# Editing a nanobody against a YozE SAM-like protein

Our target is a YozE SAM-like domain-containing protein from Bacilli.

Target sequence: MKPFYQYIQKHRNSSGTSQDSKSQLAELIYLDGDFPKTATDFTSISDYIELNSRYSQWVSQFDELWQAYLNND

Starting nanobody, numbered sequentially along the chain: QVQLVESGGGLVQAGGSLRLSCAASGYIDGIRRMGWFRQAPGKEREGVAAMRLFFGTPLYADSVKGRFTISRDKGKNTVYLQMDSLKPEDTATYYCAAKDLRRRLLEYGHWGQGTQVTVSS

Modelled complex:
């Protein structure tokens, strides 16, 4: 199973609008140098994201991407 | 069917302390994580602290590390937030929240009504 960080790269720049929330979250994750880049498990990634203020508005988008990650691997 | 009731909020001077409590009742068999969130007027709700109820390291937002401590009683039905060295920036409505980690969701599904914390300078 590839790391979630690697998985979300296909969602970057996925639409012609800046309003695509999944693409915006994917870009935020890509640019986060501290993101757990080798993690494949929900607990490691959710513990990092849940209380990190840069992600506070992206909770529902994360849950959608996580479900897609589990289904597309 | 899960009820969360916060208590312990109030008015305190900067540098002071408060201890918040959150009692969980109802159908709680599936609840595995509880946390504290806060929202100040005009701002988005933000996470403050969280913990897994059976084992696990407490988690904290960077803005409260070293000042706030989350804990629980051995009954697993109550979590606490000890807030020390309070600053005016900590003024907000504080919410207790809970979720069942079996669904692998970041979003919390159960919320209390909130308790006001006001820190005066």
């Amino acid at each position: 199973m590839k790391p979630f960080y690697q998985y979300i790269q296909k969602h970057r720049n996925s639409s012609g609008t800046s309003q695509d929330s999944k693409s915006q979250l994917a870009e935020l994750i890509y640019l986060d140098g501290d993101f757990p880049k080798t993690a494949t498990d929900f607990t490691s990634i959710s513990d990092y994201i849940e209380l990190n203020s840069r992600y506070s508005q992206w909770v529902s988008q994360f849950d959608e991407l996580w479900q897609a990650y589990l289904n597309n691997d | 069917q899960v009820q969360l009731v916060e208590s312990g909020g109030g008015l305190v001077q900067a540098g002071g302390s408060l201890r918040l409590s959150c009692a969980a009742s109802g159908y709680i068999d599936g609840i595995r994580r509880m946390g504290w969130f806060r929202q100040a007027p005009g701002k988005e709700r933000e996470g403050v602290a969280a913990m897994r109820l059976f084992f696990g390291t407490p988690l904290y937002a960077d803005s409260v590390k070293g000042r706030f401590t989350i804990s629980r009683d051995k009954g697993k039905n109550t979590v606490y937030l000890q807030m020390d060295s309070l600053k005016p920036e900590d003024t907000a409505t504080y919410y207790c929240a809970a979720k069942d980690l079996r669904r692998r969701l970041l979003e919390y599904g159960h919320w209390g009504q909130g308790t006001q914390v006001t820190v005066s300078s």

Every structure and binding change here is a computational prediction, not an experimental observation.

## CDR3 and CDR1

We begin with L105S and L106V in the binder's CDR3, and the predicted interaction loses strength against the starting design. Neither molecule has a reliable pose, so contacts cannot tell us why. The start remains our template, the best design so far, on which each round builds.

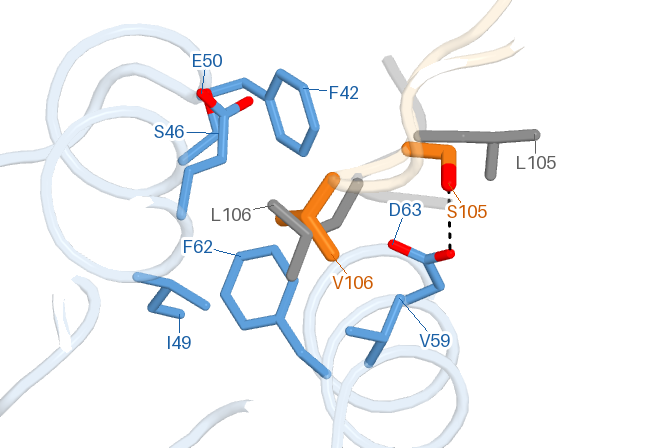
L105S and L106V near target F42, V59 and D63, with old side chains gray, new ones orange and target residues blue. These views use one predicted model apiece and draw its polar contacts as dashes; the text follows the consensus of the predictions, so the two can differ.

Round two pairs L105S with R33K in CDR1. Per the model, this probably enhances recognition of the target. A defined pose appears, in which binder K33 forms salt bridges with target D47 and E50, and binder S105 hydrogen-bonds to target D63. An amine and a hydroxyl both suit acidic partners, though we cannot divide the credit. Both edits enter the template.

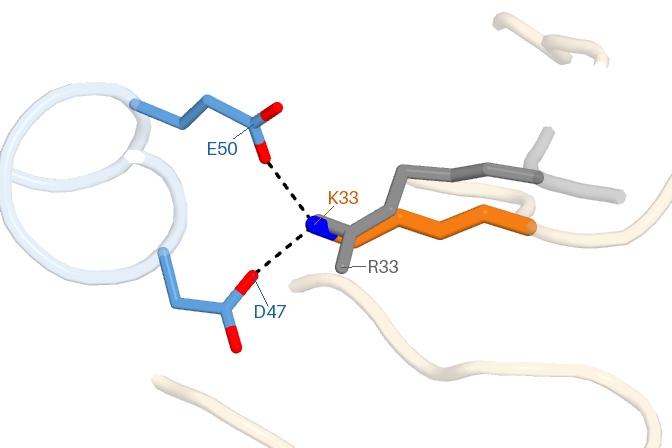
R33K beside target D47 and E50.

## CDR2 and CDR3

Now introduce R52P in CDR2 and L106I in CDR3, and what you get is a steep decline in predicted binding. In the template, R52 rests against target T43 and forms a salt bridge with D47. Binder L106 nestles among target S46, I49, E50, V59 and F62, with a backbone hydrogen bond to D63. The variant cannot be placed reliably. Proline may remove a needed polar contact or distort the loop, but it does not come alone. We keep the template.

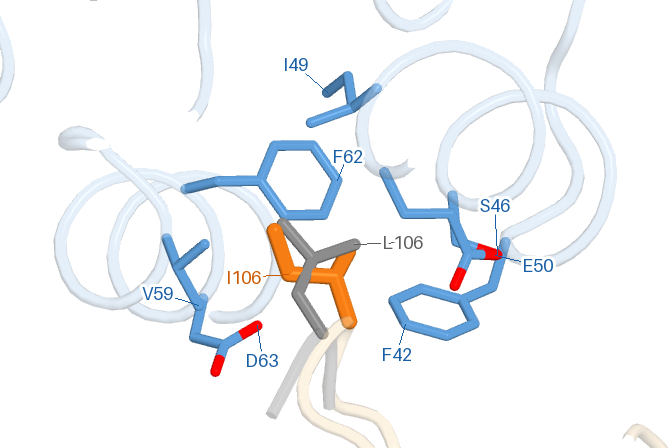
L106I amid target S46, I49, V59 and F62.

At the same positions, the R52G and L106F variant shows reduced binding in the model. Again the pose becomes uncertain. Glycine has no side chain to reach target D47, and phenylalanine may be too bulky for leucine's place. Neither is kept.

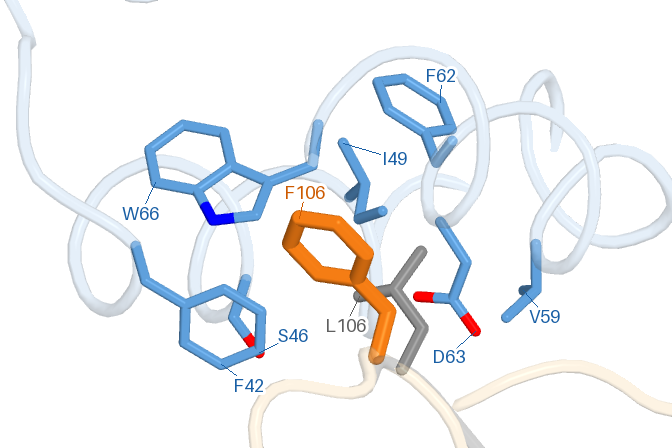
L106F with target I49, V59, F62 and W66.

Round five, R104V and S105Y versus the template: predicted weaker, so we drop them. Binder R104 lies against target F42, whereas valine only grazes that area. Tyrosine at 105 leans on target D63 without serine's hydrogen bond, plausibly a poor trade beside a carboxylate.

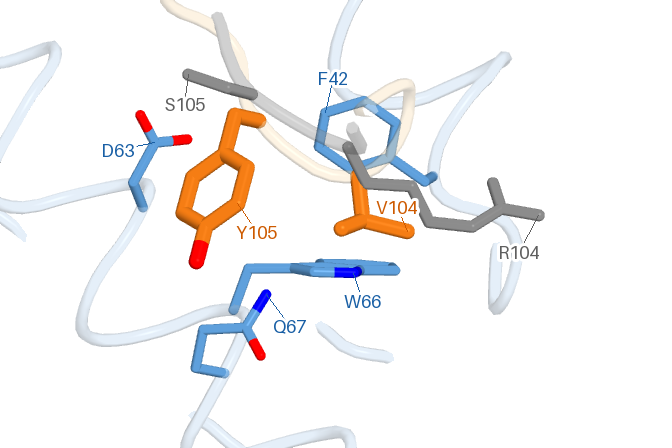
R104V and S105Y near target F42, D63, W66 and Q67.

With R52S, K99N, S105G and Y108T, the modelled interaction loses much of its strength, and the template stands. Every replaced residue has an acidic partner on the target: R52 pairs with D47, K99 pairs with E50, S105 bonds to D63, and Y108 both touches and hydrogen-bonds to E50. The shorter replacements probably cannot keep that network together, and no dependable pose remains.

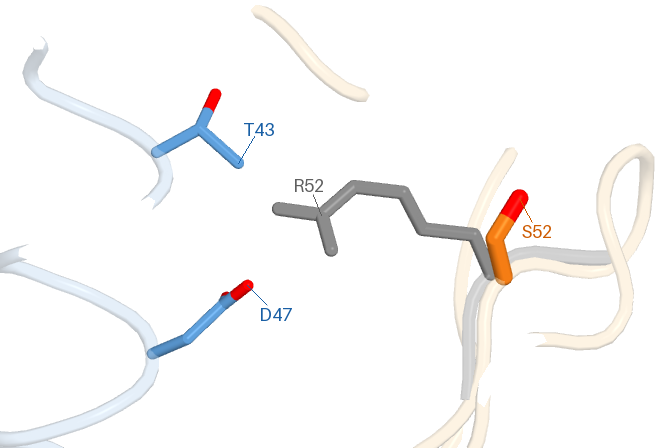
R52S, laid onto the template's pose, beside target T43 and D47.

Next come R52L, L106G, E107S and Y108N, which, per the model, probably impair recognition severely. The variant has no clear placement and is discarded. Leucine cannot form a salt bridge with target D47, glycine strips away the packing side chain at 106, and asparagine lacks the ring that lies on target E50. Binder E107 touches target V59 but sits near the like-charged D63; any relief from removing that charge is hidden here.

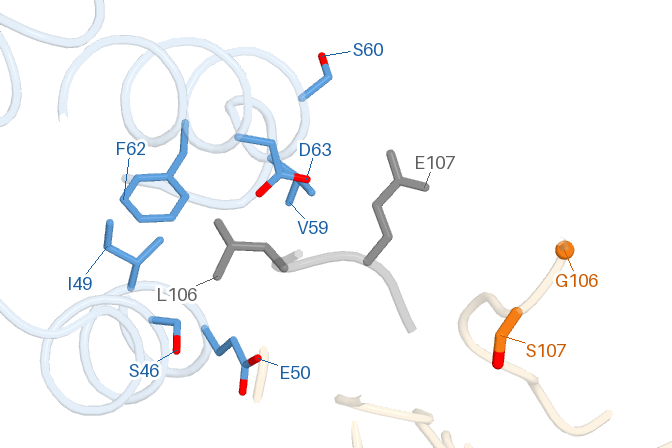
L106G and E107S, laid onto the template's pose, near target I49, V59, F62 and D63.

## CDR3 along the target's helices

Introduce R104V and E107Q, and you get an improvement in predicted binding. Valine takes over arginine's contact with target F42. Glutamine stays against target V59 while shedding the negative charge near D63. Relief of repulsion is a reasonable inference, though the edits are not tested apart. Since valine is tolerated here, tyrosine becomes the likelier problem in round five. We carry both edits forward.

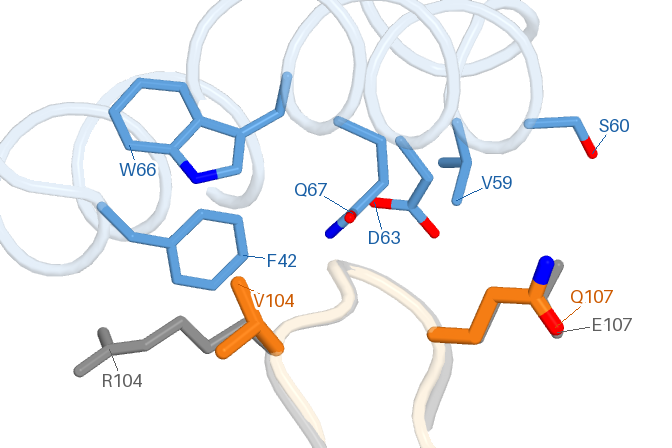
R104V and E107Q with target F42, V59 and D63.

The Q107W and Y108K variant shows greatly reduced binding in the model and is set aside. The template's Q107 touches target V59, and its Y108 bonds to target E50; the variant finds no convincing pose. You might expect lysine to suit a glutamate, but perhaps the ring's shape matters more, or tryptophan crowds the site.

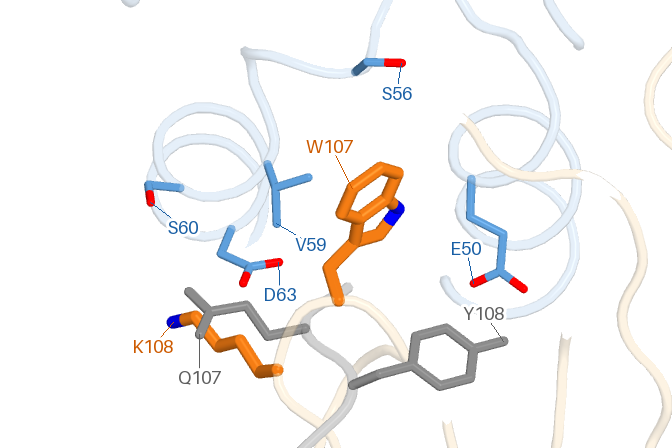
Q107W and Y108K, laid onto the template's pose, near target E50, V59 and D63.

Round ten, S105A and Y108D versus the template: predicted far weaker, with no settled pose. Alanine lacks the hydroxyl that bonds to target D63, and aspartate would bring a negative charge toward target E50. Either could be responsible, and we keep neither.

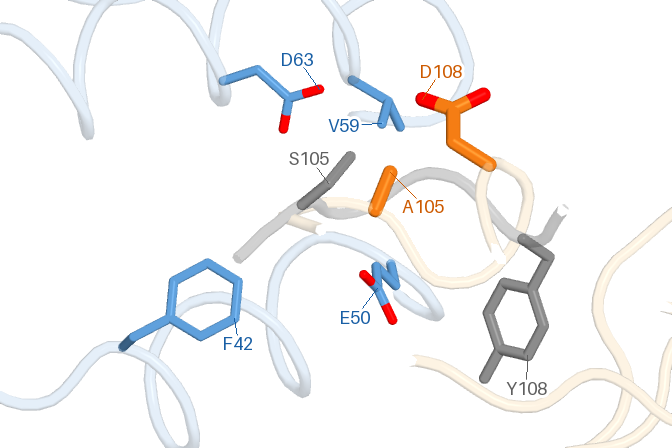
S105A and Y108D with target E50 and D63.

With S105M and Q107N, the computed interaction loses strength, so the template holds. Asparagine still touches target V59, as glutamine does. Methionine meets target D63 but gives up serine's hydrogen bond. That echoes round five and suggests that mere contact is not enough at 105.

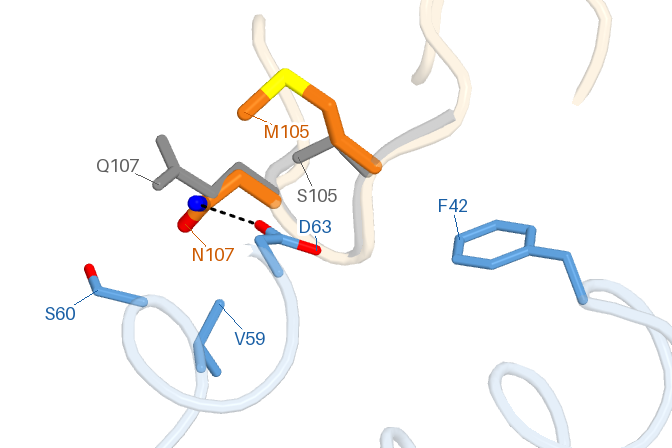
S105M and Q107N near target F42, V59 and D63.

## Around binder positions 52 and 106

Per the model, R52Y with L106I probably enhances recognition, and this becomes our template. Tyrosine trades arginine's salt bridge to target D47 for a hydrogen bond, and lies against both T43 and D47. Isoleucine keeps leucine's contacts and adds target E50, which leucine no longer touches in the outgoing template. Elsewhere, binder F37 meets target E50 and binder Q107 bonds to target D63, while binder K99 loses its salt bridge.

Recall that L106I also appears in round three. The contrast points toward proline as the trouble there, although the template has changed since.

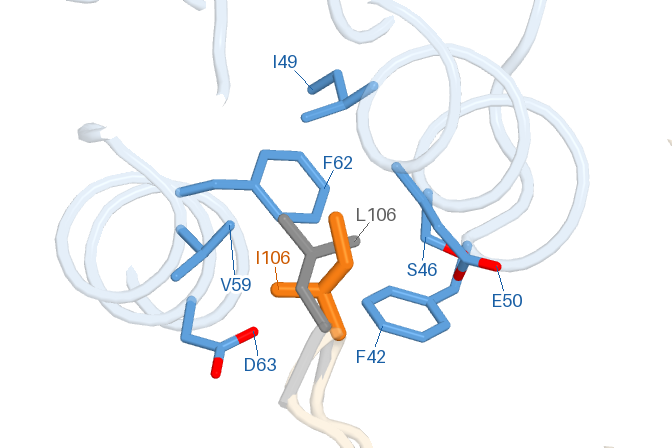
L106I among target S46, I49, E50, V59 and F62.

Introduce Y52H, L59Y, S105Q and I106L, and predicted binding falls sharply. The pose is no longer trustworthy, and we keep the template. Leucine at 106 has served before, so suspicion falls on the others. Histidine may miss tyrosine's bond to target D47, and glutamine may be too long beside target D63. Binder L59 rests on target D47 and L51, where a larger ring might not fit.

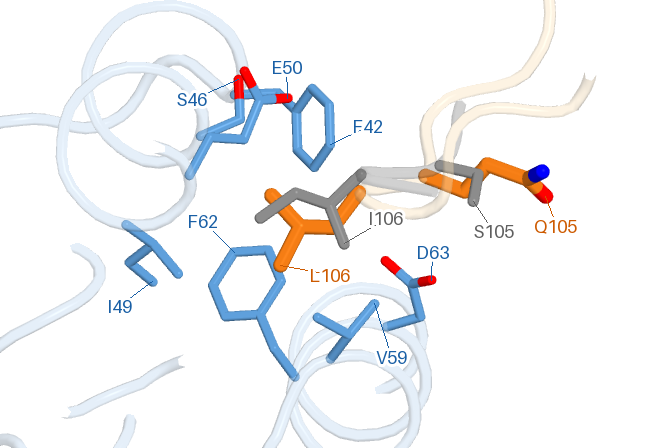
S105Q and I106L near target I49, F62 and D63.

## Across the binding loops

The variant carrying R32Y, F55D, P58T and R103S, spread over all three CDRs, shows improved binding in the model. None of these positions touches the target consistently, before or after, and binder Y52 even loses its contact with target T43. The contacts do not explain this gain. All four edits join the template.

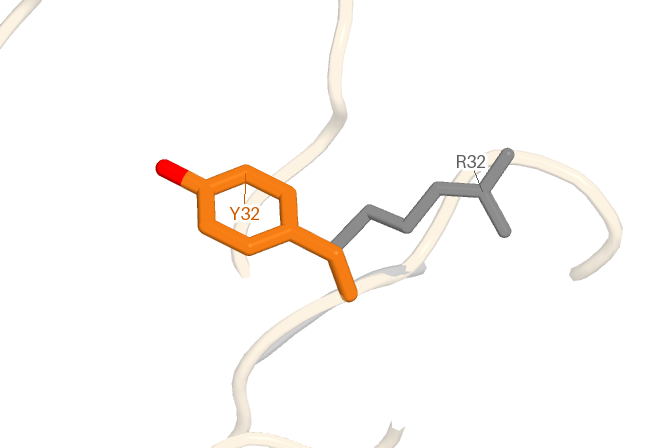
R32Y, with no target residue close enough to be drawn.

Round fifteen, L101R and V104R versus the template: predicted about equivalent. Position 101 makes no lasting contact either way. Arginine at 104 gives up valine's contact with target F42 and only brushes D63, while binder E44 picks up target S56. These positions seem tolerant, and the template stays.

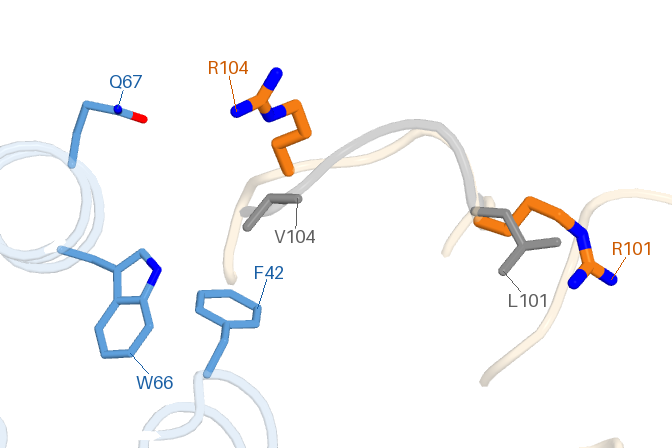
L101R and V104R with target F42, W66 and Q67.

With S105E and Y108M, the predicted interaction loses a great deal of strength, and the variant cannot be confidently positioned. Glutamate would replace serine's hydrogen bond with a like charge beside target D63, and methionine has no hydroxyl to offer target E50. Both are plausible costs, and neither edit is kept.

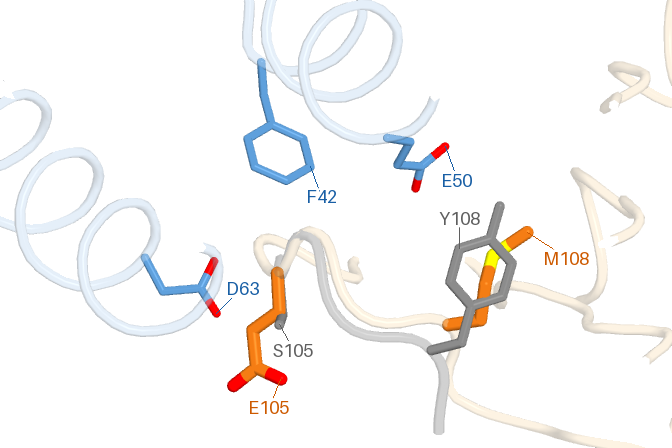
S105E and Y108M near target F42, E50 and D63.

## The whole interface

The best design comes from round fourteen and is predicted to bind far better than the start. It carries R32Y, R33K, R52Y, F55D, P58T, R103S, R104V, L105S, L106I and E107Q.

Final sequence: QVQLVESGGGLVQAGGSLRLSCAASGYIDGIYKMGWFRQAPGKEREGVAAMYLFDGTTLYADSVKGRFTISRDKGKNTVYLQMDSLKPEDTATYYCAAKDLRSVSIQYGHWGQGTQVTVSS

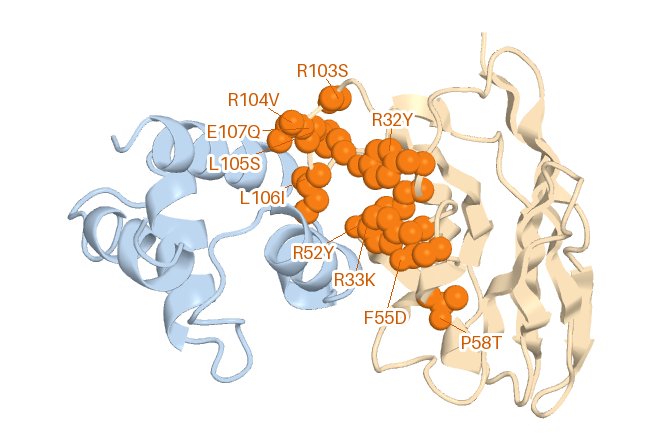
The final complex, with the target pale blue, the binder pale orange and side chains that differ from the start as orange spheres.

So what does this target want? The predictions favor a branched hydrophobic side chain at binder position 106, isoleucine or leucine, against target I49, V59 and F62. Around it they favor partners for the target's acids: lysine at 33 for D47 and E50, tyrosine at 52 for D47, tyrosine at 108 for E50, and a small serine at 105 and neutral glutamine at 107 for D63. Binder L59, V104 and framework residues F37, E44, R45 and E46 extend the contact.

The predictions argue against acidic side chains facing target E50 or D63, and against very small residues or proline at binder position 52. Every variant that replaces binder S105 or Y108 also fares worse. Because edits always come in groups, these preferences are inferences, but they favor preserving both hydroxyls and the snug hydrophobic contact between them.